Scientist: The starting design is a 67-residue minibinder against a PD(D/E)XK endonuclease domain-containing protein from Natrialbaceae.

The target sequence is MSVADNADWGRTVETAACDRWPLEHVAGDDSPEWFDARTVAPIETPLASSPIAEEGTPVEVKACRRRYRGRYGRWWIRRENHERLLEAGGEYVLAVYDHAEGDVCRMALTSATTVDALVTSWWECGDGGRCADQYRQVPWTAAFDDLRGPGGR

The starting binder is MERVFEPLSFKLVKKAFERAVRNGAKQIVVTQPLTREQAEELKEYYEARGFTVELAEKVDGIAVVVR

Computed backbone of the complex, before any changes:
Amino acid sequence: MSVADNADWGRTVETAACDRWPLEHVAGDDSPEWFDARTVAPIETPLASSPIAEEGTPVEVKACRRRYRGRYGRWWIRRENHERLLEAGGEYVLAVYDHAEGDVCRMALTSATTVDALVTSWWECGDGGRCADQYRQVPWTAAFDDLRGPGGR
Amino acid sequence: MERVFEPLSFKLVKKAFERAVRNGAKQIVVTQPLTREQAEELKEYYEARGFTVELAEKVDGIAVVVR
Repeated sequence: MSVADNADWGRTVETAACDRWPLEHVAGDDSPEWFDARTVAPIETPLASSPIAEEGTPVEVKACRRRYRGRYGRWWIRRENHERLLEAGGEYVLAVYDHAEGDVCRMALTSATTVDALVTSWWECGDGGRCADQYRQVPWTAAFDDLRGPGGR
Repeated sequence: MERVFEPLSFKLVKKAFERAVRNGAKQIVVTQPLTREQAEELKEYYEARGFTVELAEKVDGIAVVVR
């Protein structure tokens, strides 16, 4: 399976998220680069200091493979985007897809403050150390249990 | 295979609570349904630390409010 065949999962997950929650996709060349959707109605969030995400709240959609080359897939979180989302009181959709089964197998909506608990440090890309170049990869097992059961096969 | 949606892991719930408390949150609400065992664990932990903890029965589990 080529990397190009995996490009459609971003759109698939965004579609699934907009089907599950009252979200609209933010499209266009002039759209903000730091989030993918916004709420079009208030949403009860599952874990927050504020249990309601108001209409118009920015939402970032993150998806990763359940497994890739024998390892758990990881969400790639850019520091600059995360900090903007956090400041805006935004939300994440965190999703895991199983490429072999052709399905989205885990999906949750949660606050950026919840995801912030998973990002305890930032890694650097290149030699700059600037916020725009910093990122963190987070394995999906940090936010979801692996449901393969005993043996983990 | 059917698509499976599931709540965030309880370990993340605990981490998020600890981060929010450390950051001075006035209230923390879990609207995600928890098992009674999970809810009682949070209650015991935070009452021991001086918070008021309320549990609310929901259709599919227990919601927790800490303040």

How does it sit?

Colleague: All the structures and outcomes here are computed predictions, plausible but untested by experiment. The binder's opening loop lays Phe5, Glu6 and Leu8 along the target strand from Arg106 to Thr110. In its first helix, Leu12 rests against target Thr114, Leu118 and Ala143, while Val13, Ala16 and Phe17 gather around target Leu47. Binder Val29 and Thr31 make backbone hydrogen bonds to the loop carrying Leu47. Binder Arg19 and Lys58 form salt bridges with target Asp116 and Glu44, respectively.

Scientist: Each step mutates the parent, the best binder so far. What does L8W+L12F do?

Colleague: Predicted binding is reduced. Binder Trp8 reaches more of the target than leucine, including Leu109 and Phe144, while binder Phe12 keeps the same partners. But the pose shifts, and binder Phe17 leaves target Leu47. The rings may fit only by displacing the binder.

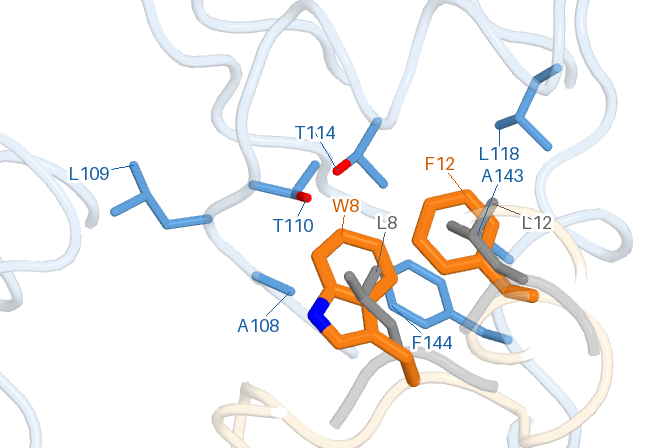
L8W+L12F, with old side chains gray, new ones orange and target residues, including Ala108, Thr114 and Phe144, blue. These views use one predicted model apiece and draw its polar contacts as dashes; the text goes by what most predictions agree on, which may be fewer bonds.

Scientist: And L8Q+L12Y?

Colleague: Predicted binding is far weaker, and no reliable pose emerges. Both leucines cover largely nonpolar surface, so burying polar groups there may be costly.

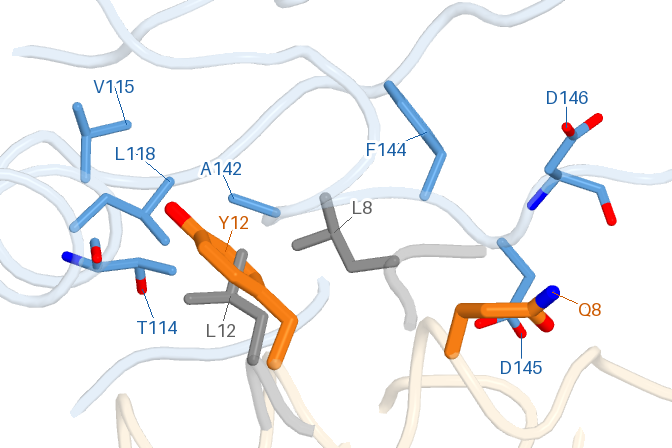
L8Q+L12Y overlaid on the parent's pose, near target Thr114, Leu118 and Phe144.

Scientist: What about L12E+F17L+K58M?

Colleague: This is expected to be a much weaker binder, with uncertain placement. A charge in Leu12's nonpolar site is a plausible cause, but the step also removes a ring from target Leu47 and the charge paired with target Glu44.

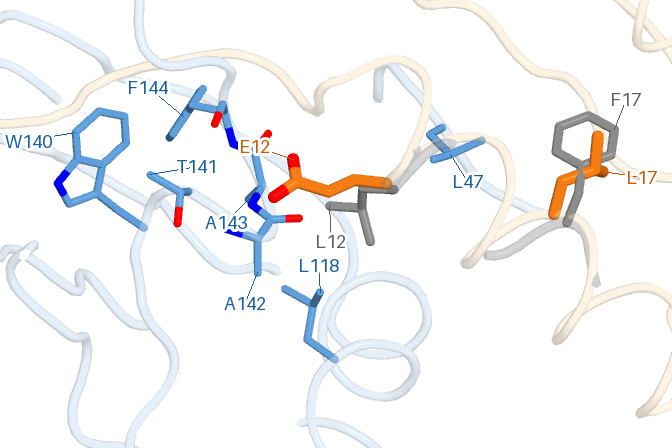
L12E+F17L overlaid on the parent's pose, near target Leu47, Leu118 and Ala143.

Scientist: How does P7G+R19H fare?

Colleague: Predicted binding is improved, and this becomes the parent. Binder His19 replaces arginine's salt bridge to target Asp116 with a hydrogen bond and packing, and still touches target Ala117. Binder Gly7, like proline, only grazes the surface. Nearby, binder Phe5 gains a backbone hydrogen bond with target Met107, and binder Glu6 a salt bridge with target Arg20. Glycine may let the loop settle, though either mutation could supply the gain.

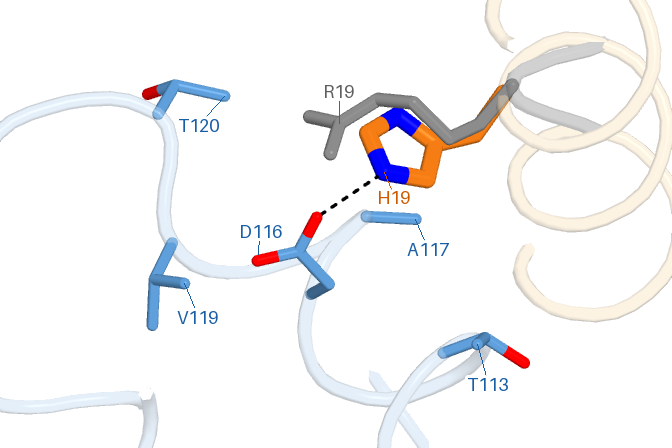
R19H beside target Asp116 and Ala117.

Scientist: What happens with L12V+Q27M+K58E?

Colleague: Predicted binding drops sharply, leaving no trustworthy pose. Valine may be too short to fill Leu12's site, and binder Glu58 could repel target Glu44. The replaced Gln27 makes little contact in the parent.

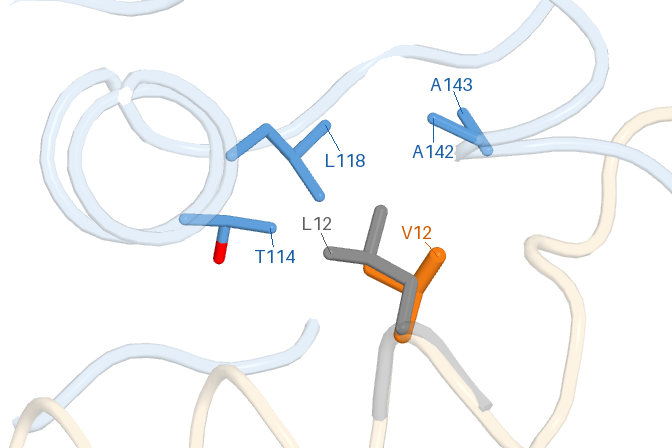
L12V among target Thr114, Leu118 and Ala143.

Scientist: And L8F+Q32E?

Colleague: Predicted binding is weaker. Binder Phe8 presses on target Ala108, Thr110 and Phe144, which the parent's leucine only brushes, but binder Ala16 loses target Thr114 and binder Phe17 loses target Leu47. Bulk in the loop may disturb the helix. Binder residue 32 skims target Pro46 either way.

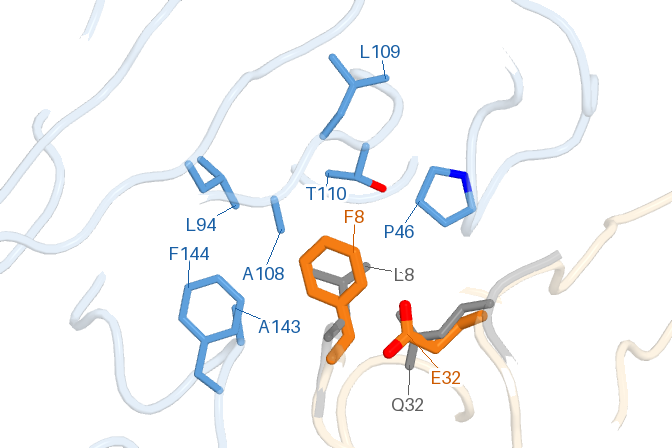
L8F+Q32E with target Pro46, Ala108, Thr110 and Phe144.

Scientist: What does V4Y+K15L give?

Colleague: Stronger predicted binding, so both mutations carry forward. Binder Val4 rests only on target Met107, whereas tyrosine spreads across Val104, Cys105, Arg106 and Met107. Binder Leu15 touches target Ala117 more lightly than lysine does. The ring's broad coverage of the strand is the likelier explanation, though it is not isolated.

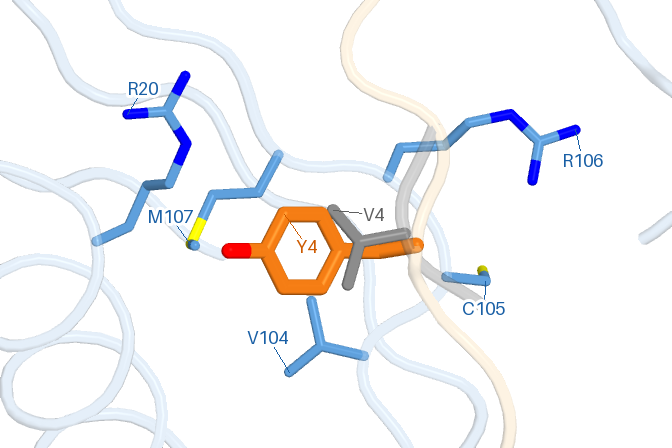
V4Y beside target Val104, Cys105, Arg106 and Met107.

Scientist: How about E6I+A16E?

Colleague: Predicted binding is greatly reduced, and the binder cannot be placed with confidence. Isoleucine cannot keep Glu6's salt bridge to target Arg20. Glutamate probably also brings too much size and charge to the space alanine occupies between target Leu47 and Thr114.

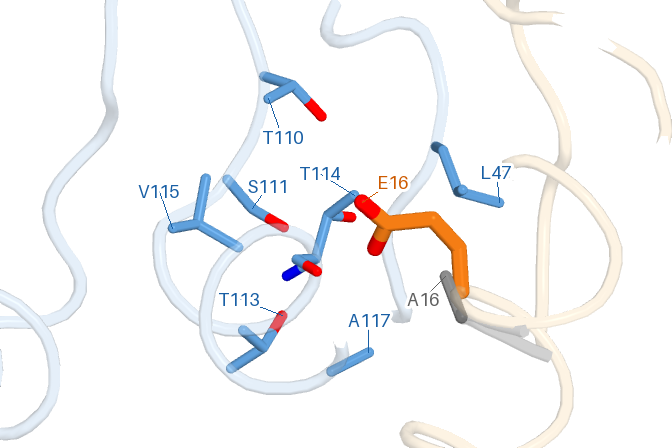
A16E overlaid on the parent's pose, near target Leu47 and Thr114.

Scientist: And G7S+I28F?

Colleague: Predicted binding is essentially unchanged, so the parent stays. Binder Phe28 settles against target Leu47 and Ala48, which isoleucine hardly reaches, while binder Ser7 remains peripheral. Losses elsewhere, including binder Tyr4's contact with target Val104, may offset that packing.

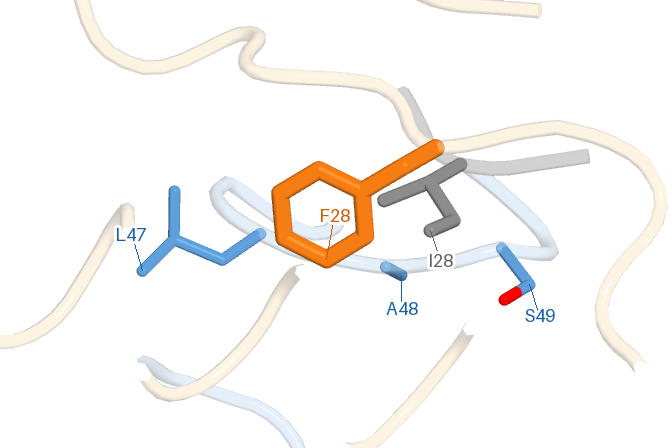
I28F beside target Leu47, Ala48 and Ser49.

Scientist: What comes of L8F+V30I?

Colleague: It is expected to be a weaker binder. Both new side chains lean on target Leu47, and the ring also reaches target Thr110 and Phe144. However, binder Gln32 loses its backbone hydrogen bond and packing with target Pro46. Again, an aromatic at binder position 8 accompanies lost contacts elsewhere.

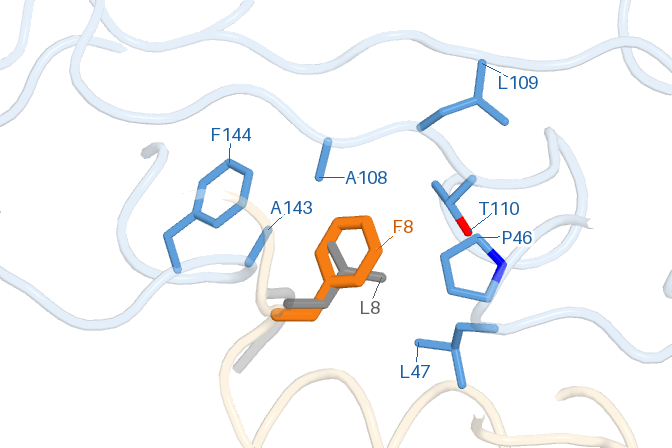
L8F among target Leu47, Ala108, Thr110 and Phe144.

Scientist: What about Q27R+Q32E?

Colleague: Predicted binding is much weaker. Binder Arg27, like glutamine, only brushes target Ala48 and Ser49. Binder Glu32 gives up glutamine's backbone hydrogen bond and packing with target Pro46. An acid may suit this loop poorly, given target Glu44, but other contacts are gained, and the size of the drop is unexplained.

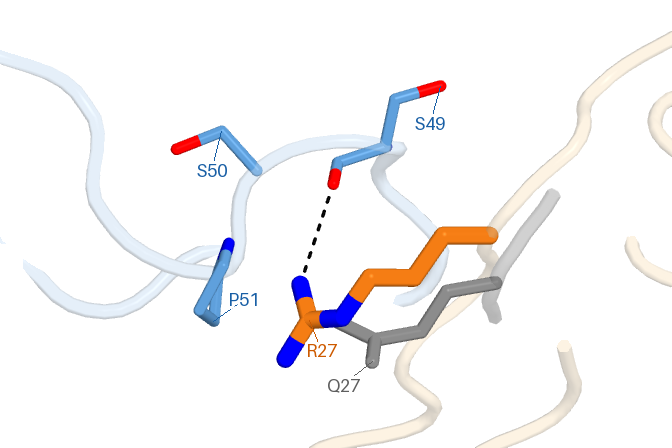
Q27R near target Ser49, Ser50 and Pro51.

Scientist: And N23R+V30A+Y45R?

Colleague: Predicted binding is improved, making this the new parent. Binder Asn23 has no stable partner, whereas the longer, positive arginine forms a salt bridge with target Asp116. Binder Ala30, like valine, grazes target Pro46 and Leu47, and binder residue 45 stays off the interface. Binder Val13 also regains target Leu47. The salt bridge is an attractive explanation, but the mutations cannot be separated.

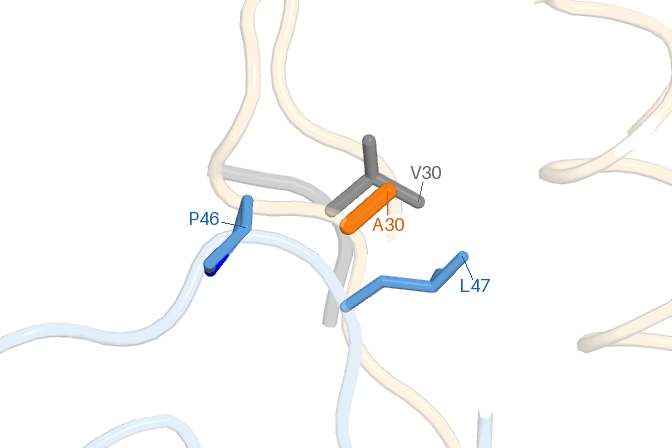
V30A beside target Pro46 and Leu47.

Scientist: How does Y4V+Q27R do?

Colleague: Predicted binding is reduced. Valine keeps only target Cys105 from tyrosine's broad footprint, and binder Phe5 loses its backbone hydrogen bonds to target Cys105 and Met107. This suggests the ring helps hold the loop against the strand. Binder Arg27 also loses a hydrogen bond that glutamine now makes to target Ser49's backbone.

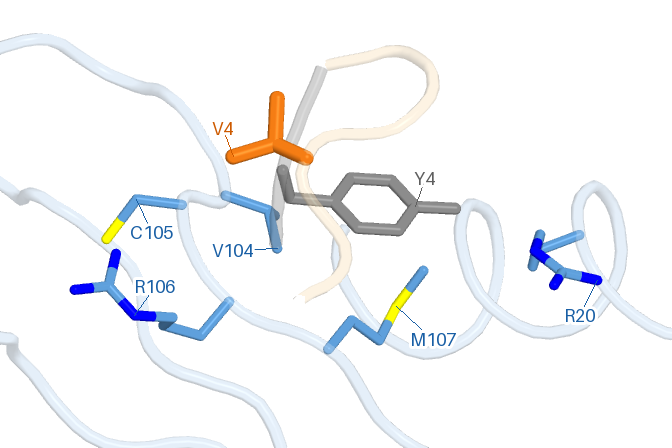
Y4V beside the target strand from Val104 to Met107.

Scientist: What does E6M+V13F+R23Y do?

Colleague: It weakens predicted binding. The salt bridges from binder Glu6 to target Arg20 and binder Arg23 to target Asp116 disappear, as do binder Phe5's backbone bonds. Methionine finds target Leu147 and phenylalanine adds target Pro46, but that packing apparently does not compensate.

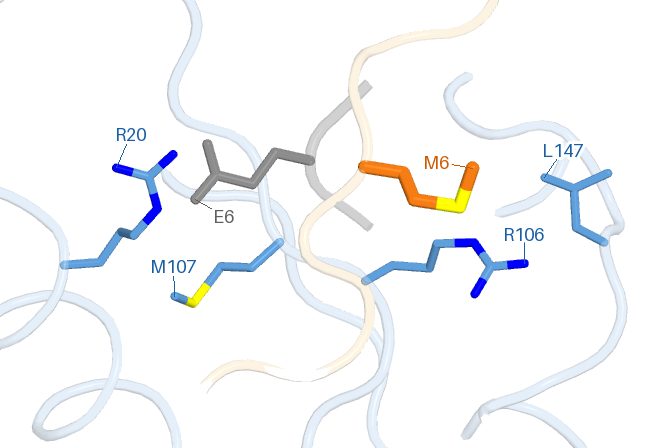
E6M with target Arg20, Arg106 and Leu147.

Scientist: And R3Y+E6R?

Colleague: A weaker binder is expected. Binder Tyr3 picks up target Arg148, where the original arginine merely skims target Val104. Binder Arg6 lies against target Arg106, without the salt bridge to target Arg20. Binder Phe5 loses its backbone pairing, although Tyr4 gains a bond to target Met107. Reversing the charge beside these arginines may shift the loop.

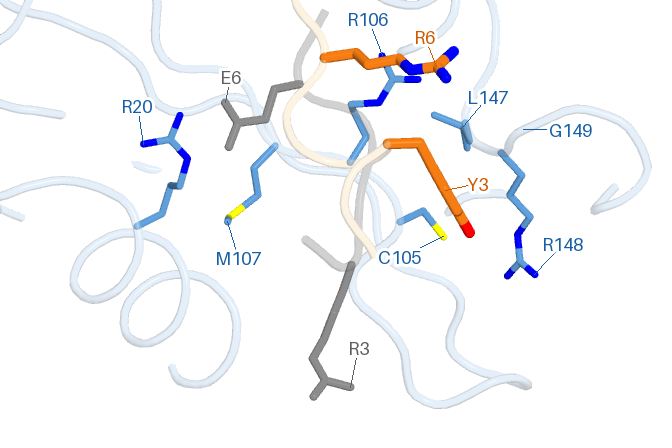
R3Y+E6R near target Arg20, Arg106 and Arg148.

Scientist: What happens with R3L+A30E?

Colleague: Predicted binding is weaker. Binder Glu30 adds a backbone hydrogen bond with target Leu47, but binder Leu3 has no lasting contact. Beside it, Tyr4 loses target Arg106 and Met107, and Phe5 loses its bond to target Cys105. A looser opening loop may outweigh the new bond.

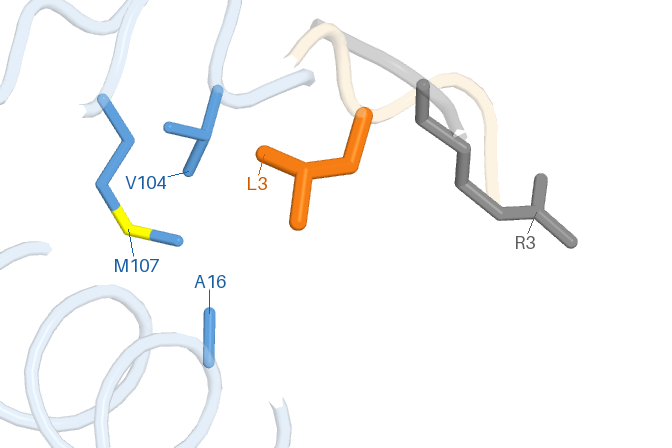
R3L near target Val104 and Met107.

Scientist: How about V13I+F51H?

Colleague: Predicted binding is stronger, and both mutations join the parent. Binder Ile13 meets target Leu47 as valine does, perhaps more snugly with its extra carbon. Binder residue 51 has no steady contact before or after, and binder Leu8 loses target Phe144, so the contacts do not clearly explain the gain.

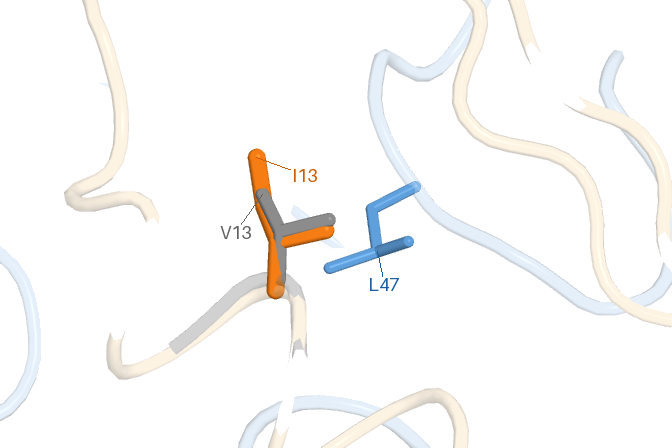
V13I beside target Leu47.

Scientist: And L15V+A30K?

Colleague: Predicted binding is greatly reduced. Both positions touch the target only lightly before and after. However, binder Leu8 and Ile28 lose target Leu47, and binder Gln27 loses its hydrogen bond to target Ser49's backbone. A long, charged lysine may disrupt that cluster, and valine is also less favorable in a helix than leucine.

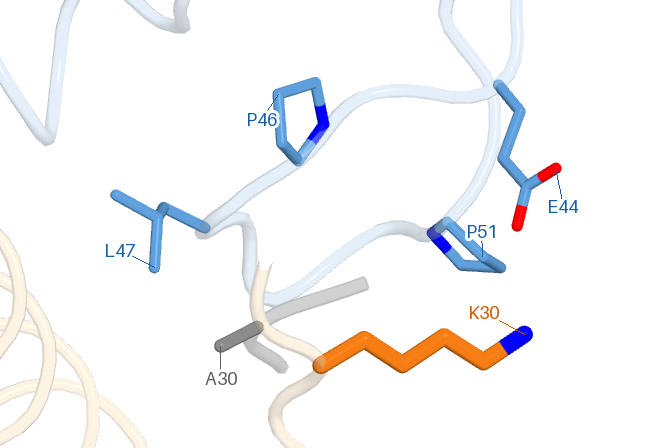
A30K near target Glu44, Pro46 and Leu47.

Scientist: What does F5T+Q32V give?

Colleague: Weaker predicted binding. Both positions keep their backbone hydrogen bonds, and valine still rests on target Pro46. Threonine touches target Leu147 in place of phenylalanine's contact with target Arg106. Losing a ring against arginine may matter, although valine could contribute.

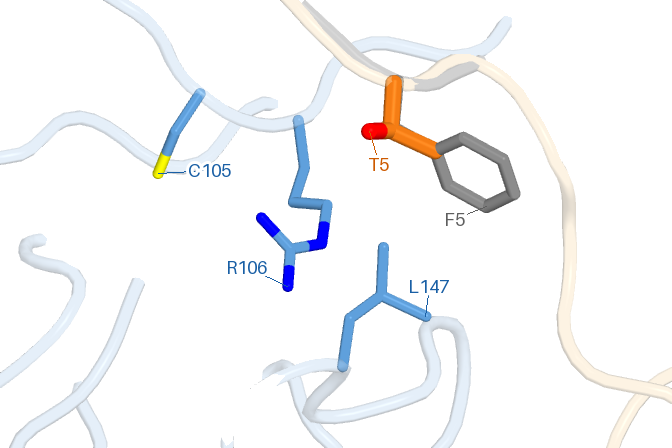
F5T with target Cys105, Arg106 and Leu147.

Scientist: Which design comes out best overall?

Colleague: The one carrying V4Y+P7G+V13I+K15L+R19H+N23R+V30A+Y45R+F51H. Its predicted binding is far stronger than the starting design's, and its interface is modelled with confidence.

Its sequence is MERYFEGLSFKLIKLAFEHAVRRGAKQIVATQPLTREQAEELKERYEARGHTVELAEKVDGIAVVVR

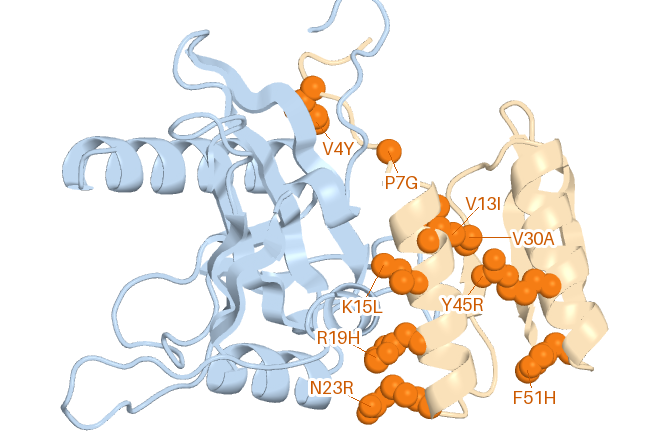
The final complex, with the target pale blue, the binder pale orange and side chains that differ from the start as orange spheres.

Scientist: So what does this target want from a binder?

Colleague: The mutations come in groups, so single-position preferences are inferences. Along the target strand from Val104 to Met107, the predictions favor aromatics at binder positions 4 and 5, backbone pairing through Phe5, and an acid at position 6 facing target Arg20.

In the center, they favor closely fitted nonpolar side chains: binder Leu12 against target Thr114, Leu118 and Ala143, and binder Leu8, Ile13, Ala16, Phe17 and Ile28 around target Leu47. Binder Val29, Thr31 and Gln32 hold that target loop through backbone hydrogen bonds, with Gln27 bonding to target Ser49 and a small residue preferred at binder position 30. Target Asp116 suits a hydrogen-bonding partner such as binder His19. Binder Arg23 may help, though its salt bridge is not among the final design's main contacts.

The predictions disfavor aromatics at binder position 8, replacing Leu12 or Glu6, and charges at positions 16, 27, 30 or 32. They favor added packing mainly when the existing backbone bonds and the cluster around target Leu47 stay intact.